Side-chain choices for a nanobody against a Pseudonocardia sigma factor

The starting design is a 118-residue nanobody (VHH), modelled against a mostly helical surface of a sigma-70 family RNA polymerase sigma factor from Pseudonocardia.

Target sequence: MNSGDRAAFEAFVLAHGPGLVAFARRLTLDHHRAEDVVQDVLARMAPTWPPDARDPLAYVHTAVLRQFLSWRRRFSSRERPGPDVGADVGAHGGFADDVVERHRVHRALAALPPAQRAVLVLRYHHDRADAEIAALMGCRESTVRSHARRGIAALRAAGLLDPTSEETLR

Starting design: QVQLVESGGGLVQPGGSLRLSCAASGFTVSNSLLTWVRQAPGKGPEWIAVIFRYISFDRTDSTKGRFTISRDNAKNTLYLQMTSLKPEDTALYYCAKYSLGPNVYIYRGPGTQVTVSS

Residues are numbered sequentially along each chain, not by an antibody scheme. The binder's CDR1 and CDR2 loops lie along the target from Asp36 to Pro47. CDR3 meets target residues from Phe9 to Pro18 and from Val38 to Leu42, while the framework rests against target Arg6. All structures and effects on binding here come from computational prediction, not measurement. Each variant is made from, and compared with, the working design, meaning the best so far.

1. Ser32→His and Phe52→Leu change a binder serine that grazes target Gln39 and a ring lying against target Asp36, Gln39 and Asp40. Is the pair a gain, a loss or a wash? Result: A large predicted loss. The variant has no reliable bound position. Crowding at 32 or a poor fit at 52 could be responsible.

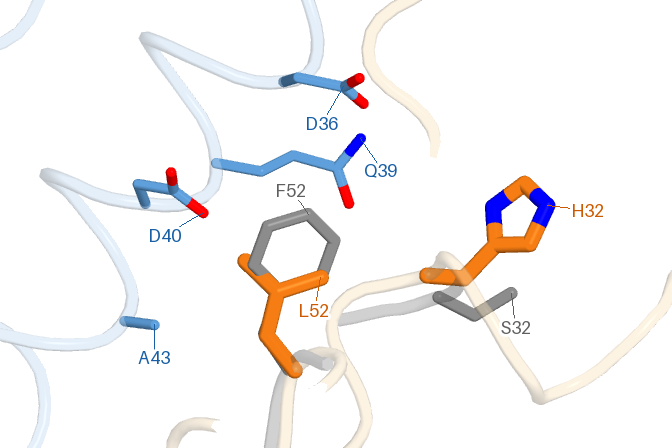
Phe52→Leu and Ser32→His near target Asp36, Gln39 and Asp40, with old side chains gray, new ones orange and target residues blue. The close-ups each come from a single predicted structure, whose polar contacts are dashed; the text goes by what most predictions agree on, which may be fewer bonds.

2. Asn31→Ser replaces a hydrogen-bond partner of target Asp36, and Ile55→Leu alters a contact with target Asp40 and Arg44. Is this variant better, worse or tied? Result: Far worse, by prediction. Its placement is uncertain, and this pair alone cannot show which mutation matters.

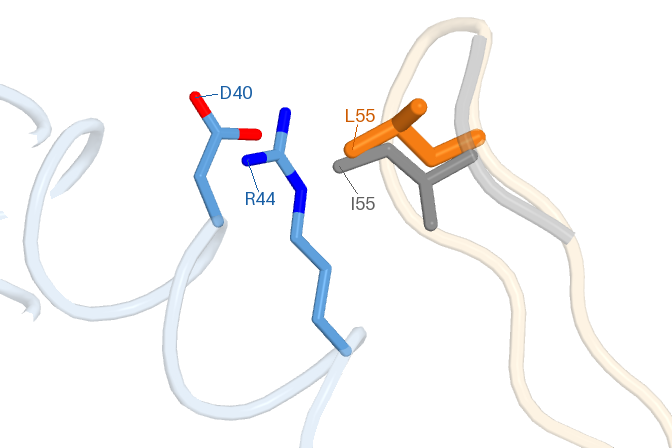
Ile55→Leu beside target Asp40 and Arg44.

3. Val104→Met changes a CDR3 residue nestled against target Val13, Leu14, Gly17 and Pro18. Does it improve on the working design? Result: No, it is a predicted step backward. No dependable contacts emerge, but a long, flexible methionine may suit this helix surface less well than compact valine.

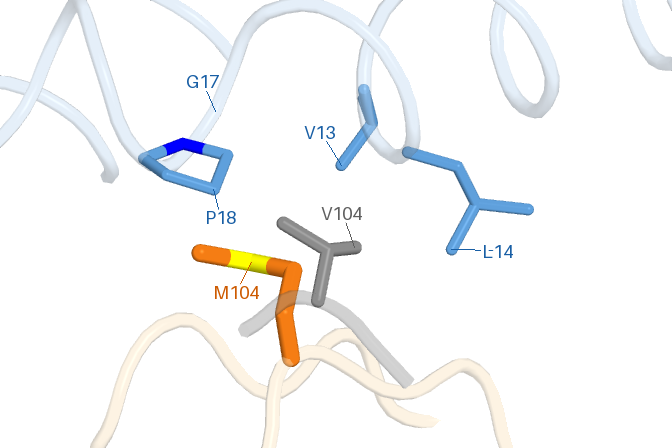
Val104→Met with target Val13, Leu14, Gly17 and Pro18.

4. Leu100→Tyr changes the residue touching target Val38, Gln39 and Leu42, while Val104→Ile revisits the patch around target Leu14. Do they reduce binding? Result: Yes, predicted binding falls sharply. The complex cannot be modelled with confidence. Both side chains grow, so crowding is plausible, though neither can be singled out.

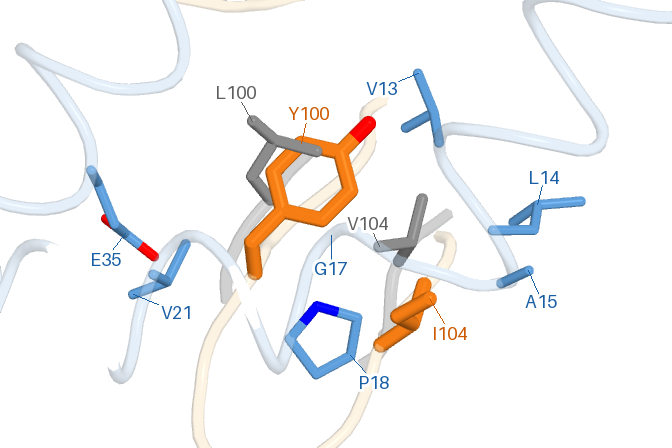
Leu100→Tyr and Val104→Ile with target Val13, Leu14, Gly17, Pro18, Val21 and Glu35.

5. Ile55→Leu now comes alone, at the contact with target Asp40 and Arg44. Does it help, hurt or make no difference? Result: It hurts badly in the prediction, leaving no trustworthy pose. This mutation could therefore account for variant 2 by itself. Leucine and isoleucine are equal in size, so branching next to the backbone, at the beta carbon, may be what counts.

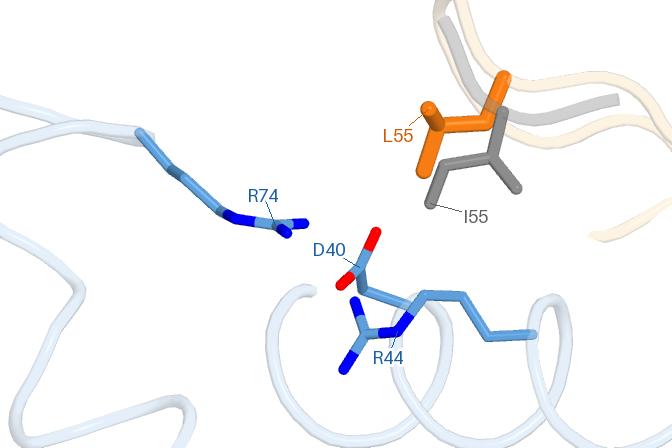
Ile55→Leu with target Asp40, Arg44 and Arg74.

6. Phe52→Gln replaces the ring over target Asp36, Gln39 and Asp40, and Ile55→Val shortens the side chain on target Asp40 and Arg44. Gain, loss or wash? Result: A predicted gain, and both mutations enter the working design. Binder Gln52 lies against target Gln39, Asp40 and Ala43, and Val55 meets target Ala43 and Arg44. An amide may suit this polar patch, and valine keeps the beta branch, but the credit cannot be divided.

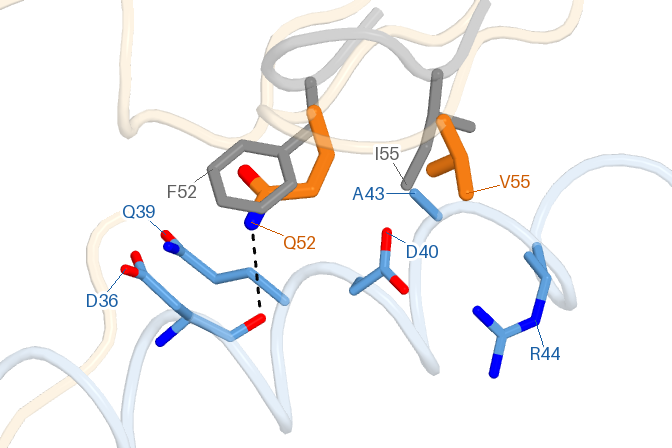
Phe52→Gln and Ile55→Val with target Asp36, Gln39, Asp40, Ala43 and Arg44.

7. Ile106→Tyr puts a ring where the binder's isoleucine touches target Glu10 and Leu14. Better, worse or a tie? Result: Predicted to be far worse. The binder finds no convincing position, perhaps because tyrosine is too bulky to sit as isoleucine does.

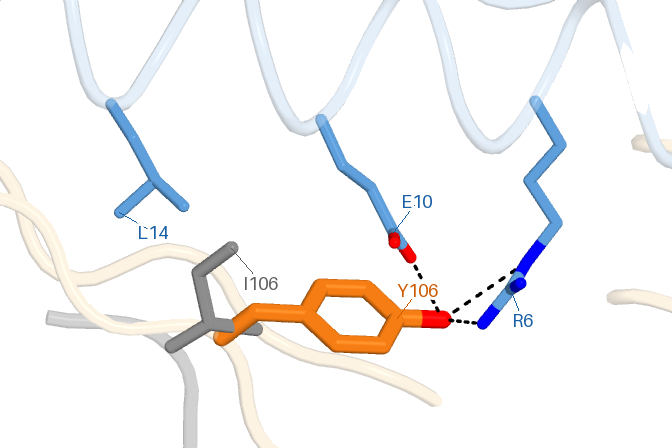
Ile106→Tyr with target Arg6, Glu10 and Leu14.

8. Tyr105→Lys changes a CDR3 residue with no consistent target contact. Is it an improvement over the working design? Result: Yes, a predicted improvement, and Lys105 is carried forward. The lysine only brushes target Leu14, so direct contacts do not explain the gain.

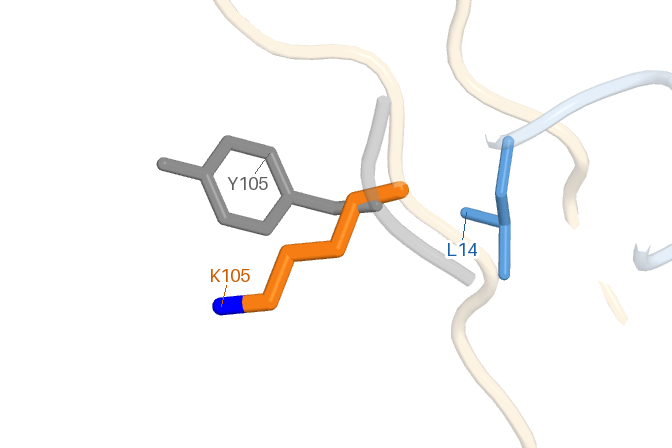
Tyr105→Lys beside target Leu14.

9. Ile106→Val takes one carbon from the side chain resting on target Glu10 and Leu14. Does it reduce binding? Result: Yes, computed binding drops steeply. Valine only skims those two residues, although binder Leu33 gains contact with target Leu42. This particular working design may depend on isoleucine's extra reach.

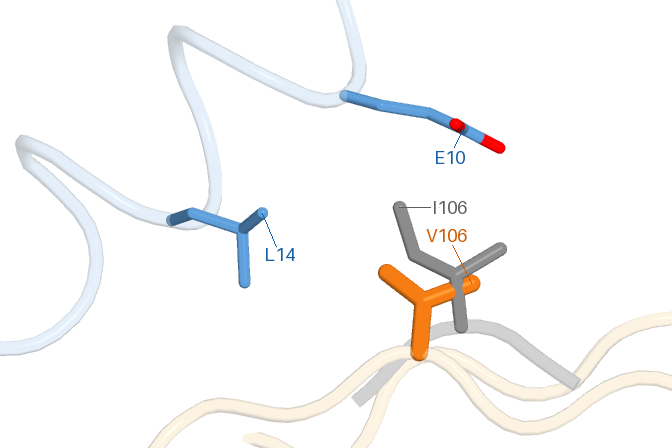
Ile106→Val with target Glu10 and Leu14.

10. Ile106→Leu keeps the size of the residue against target Glu10 and Leu14 but moves its branch. Helpful, harmful or neutral? Result: Very harmful to predicted binding. No reliable arrangement emerges. As at binder position 55, shape seems to matter beyond hydrophobicity alone.

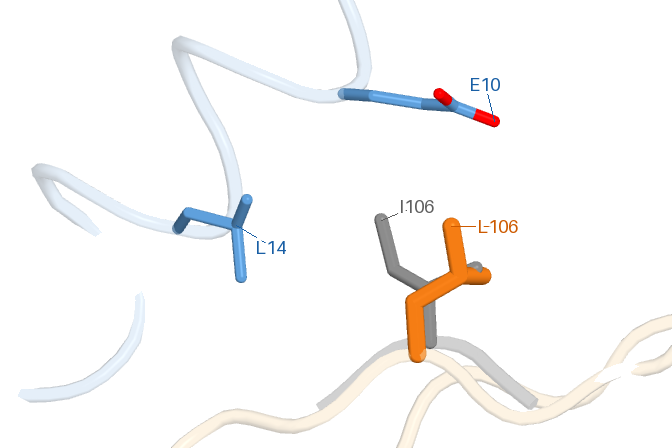
Ile106→Leu with target Glu10 and Leu14.

11. Gln52→Ser shortens a residue that, in the working design, hydrogen-bonds to target Gln39 and Asp40 and touches target Ala43. Gain, loss or wash? Result: A computed gain, so Ser52 joins the working design. Serine still contacts target Gln39 and Asp40 and keeps the bond to the aspartate. Binder Leu33 now reaches target Leu42, and binder Leu100 takes over from Val104 in touching target Gly17. A smaller polar residue may let the surfaces settle closer.

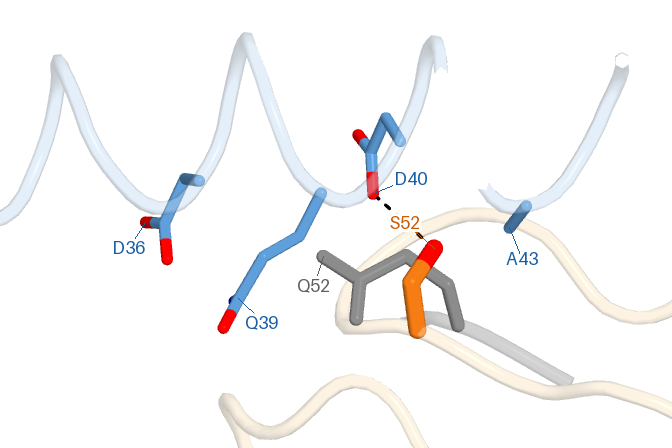
Gln52→Ser with target Asp36, Gln39, Asp40 and Ala43.

12. Tyr98→Arg replaces a ring that lies against target Phe9, Glu10 and Val13 and hydrogen-bonds to that glutamate. Better, worse or a tie? Result: Far worse in the prediction, with the pose left uncertain. Arginine could in principle pair with the glutamate, but it probably cannot replace the ring's fit against the nonpolar neighbours.

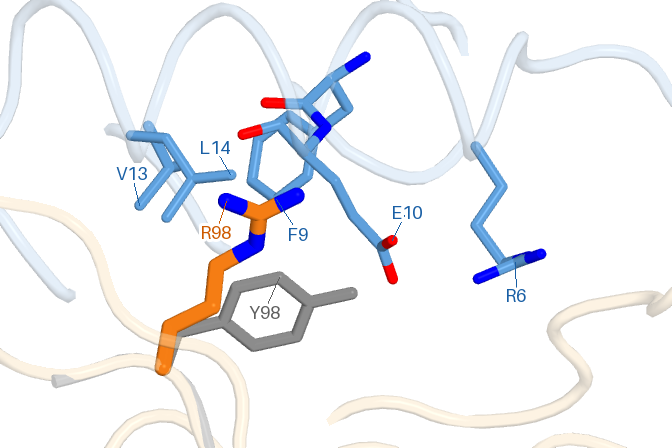
Tyr98→Arg, laid onto the earlier design's pose, with target Phe9, Glu10 and Val13.

13. Ile106→Val returns at the contact with target Glu10 and Leu14, now in a binder carrying Ser52. Does it improve on the working design? Result: No, it is predicted to be on par, and Ile106 stays. Valine holds both contacts this time, while binder Arg108 loses a salt bridge to target Glu10 and a close approach to the like-charged target Arg6. The contrast with variant 9 suggests that a better fit around position 52 makes the shorter side chain tolerable.

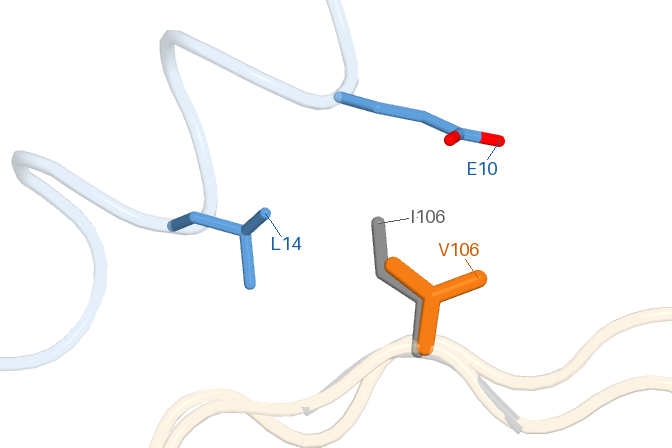
Ile106→Val beside target Glu10 and Leu14.

14. Ser32→Thr enlarges a residue grazing target Gln39, and Ile106→Tyr again changes the contact with target Glu10 and Leu14. Do they reduce binding? Result: Yes, the predicted reduction is large. Threonine still just grazes its partner, and tyrosine makes only faint contact with target Arg6 and Glu10. Binder Trp47 gains target Met1, but binder Asn31, Tyr98 and Leu100 lose contacts with target Gln39, Phe9 and Gly17, respectively. Variant 7 makes the tyrosine the likelier cause.

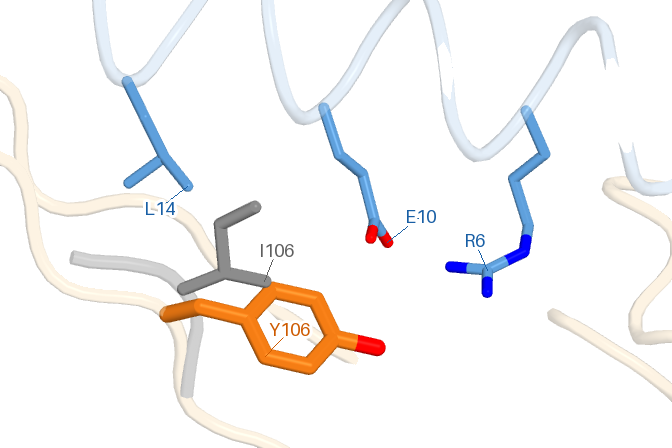
Ile106→Tyr beside target Arg6, Glu10 and Leu14.

15. Asn31→Lys changes a residue that now has a backbone hydrogen bond with target Gln39. Tyr54→Ser changes one that leans on target Asp40 and has a backbone bond with it. Do they help, hurt or neither? Result: The prediction is neutral, and neither is kept. Lysine only brushes target Asp36 and Gln39, while serine keeps the backbone bond and adds a hydrogen bond to target Asp40. The effects may be small, or may cancel.

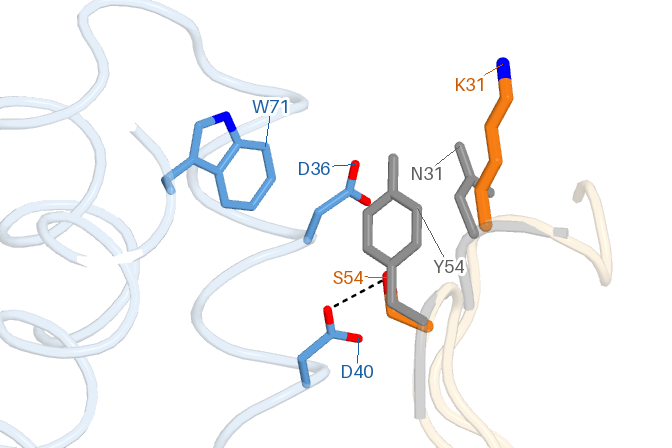
Tyr54→Ser and Asn31→Lys with target Asp36, Asp40 and Trp71.

16. Arg59→Asn removes a charge that lightly touches target Met1 and Asn2. Gain, loss or wash? Result: A predicted wash, so Arg59 remains. Asparagine makes no lasting contact, and binder Arg108 loses its interactions with target Arg6 and Glu10. The light touch on the target's N-terminus probably contributes little.

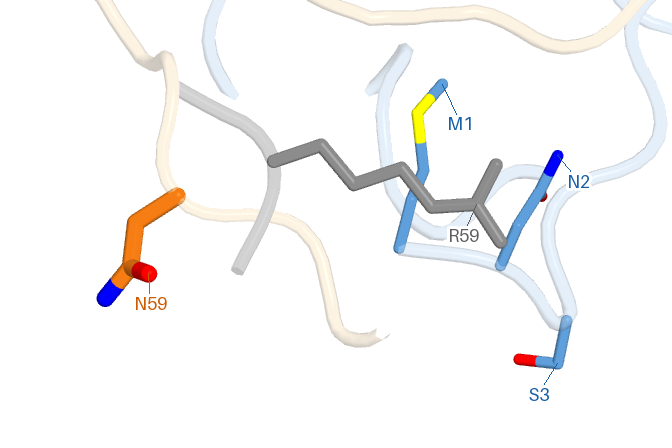
Arg59→Asn with target Met1, Asn2 and Ser3.

17. Arg59→Gln puts a longer amide at the same spot beside target Met1 and Asn2. Better, worse or a tie? Result: A computed tie, leaving the working design unchanged. Glutamine just reaches target Met1, again suggesting a peripheral position.

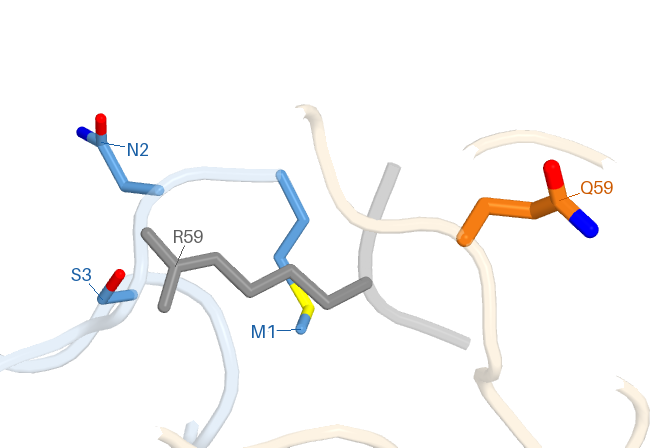
Arg59→Gln with target Met1, Asn2 and Ser3.

18. Phe57→Arg replaces a ring resting on target Pro47. Is it an improvement over the working design? Result: No, predicted binding is about level, and Phe57 stays. Arginine lies against target Pro47 and Arg44, and repulsion from the latter may offset the added contact.

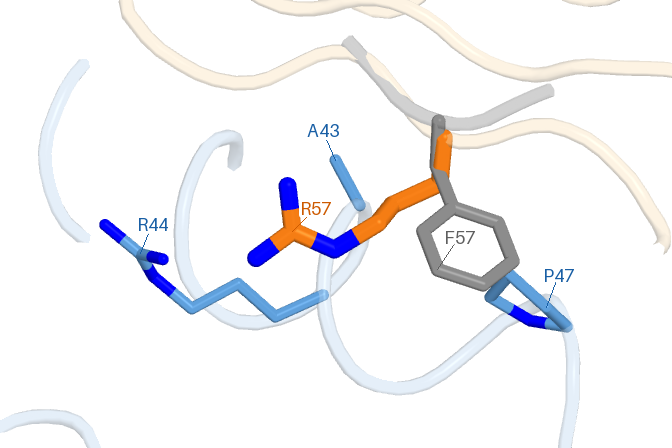
Phe57→Arg with target Ala43, Arg44 and Pro47.

The best design overall is variant 11, which differs from the start by Phe52→Ser, Ile55→Val and Tyr105→Lys. It is predicted to bind far better than the start, and its interface is modelled with confidence.

Final design: QVQLVESGGGLVQPGGSLRLSCAASGFTVSNSLLTWVRQAPGKGPEWIAVISRYVSFDRTDSTKGRFTISRDNAKNTLYLQMTSLKPEDTALYYCAKYSLGPNVKIYRGPGTQVTVSS

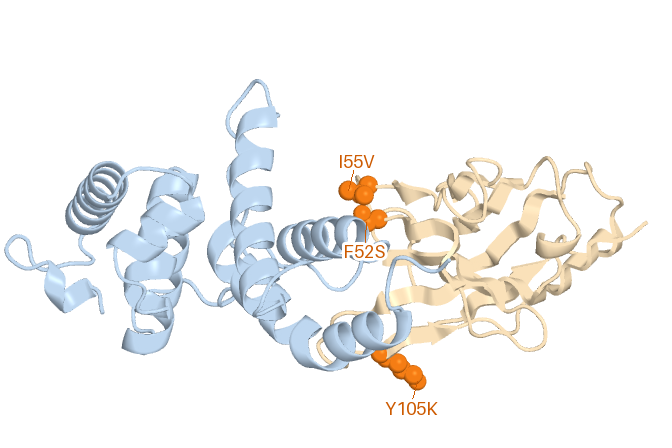
The whole final complex, with the target pale blue, the binder pale orange and side chains that differ from the start as orange spheres.

On the CDR3 side, the predictions favor closely fitted, largely nonpolar side chains. Binder Tyr98 covers target Phe9 and Val13 and hydrogen-bonds to target Glu10. Binder Leu100 reaches from target Gly17 and Val21 across to Val38 and Leu42, and compact Val104 sits by target Leu14 and Pro18. Isoleucine is the safest choice at binder position 106, with valine tolerated only in the Ser52 background. Lysine is preferred to tyrosine at 105, for reasons the contacts leave open.

Along the target's polar Asp36 to Arg44 stretch, they favor a small hydrogen-bonding residue at binder position 52 and a beta-branched one at 55. Binder Arg53 forms a salt bridge with target Asp36, Leu33 meets target Gln39, Leu42 and Ala43, and framework Val37, Pro45 and Trp47 gather around target Arg6, though no variant tests these binder residues.

The predictions disfavor leucine at binder positions 55 and 106, tyrosine at 106, methionine at 104 and arginine at 98, as well as the pairs His32 with Leu52 and Tyr100 with Ile104. Positions 57 and 59, and 31 and 54 when changed together, appear more forgiving.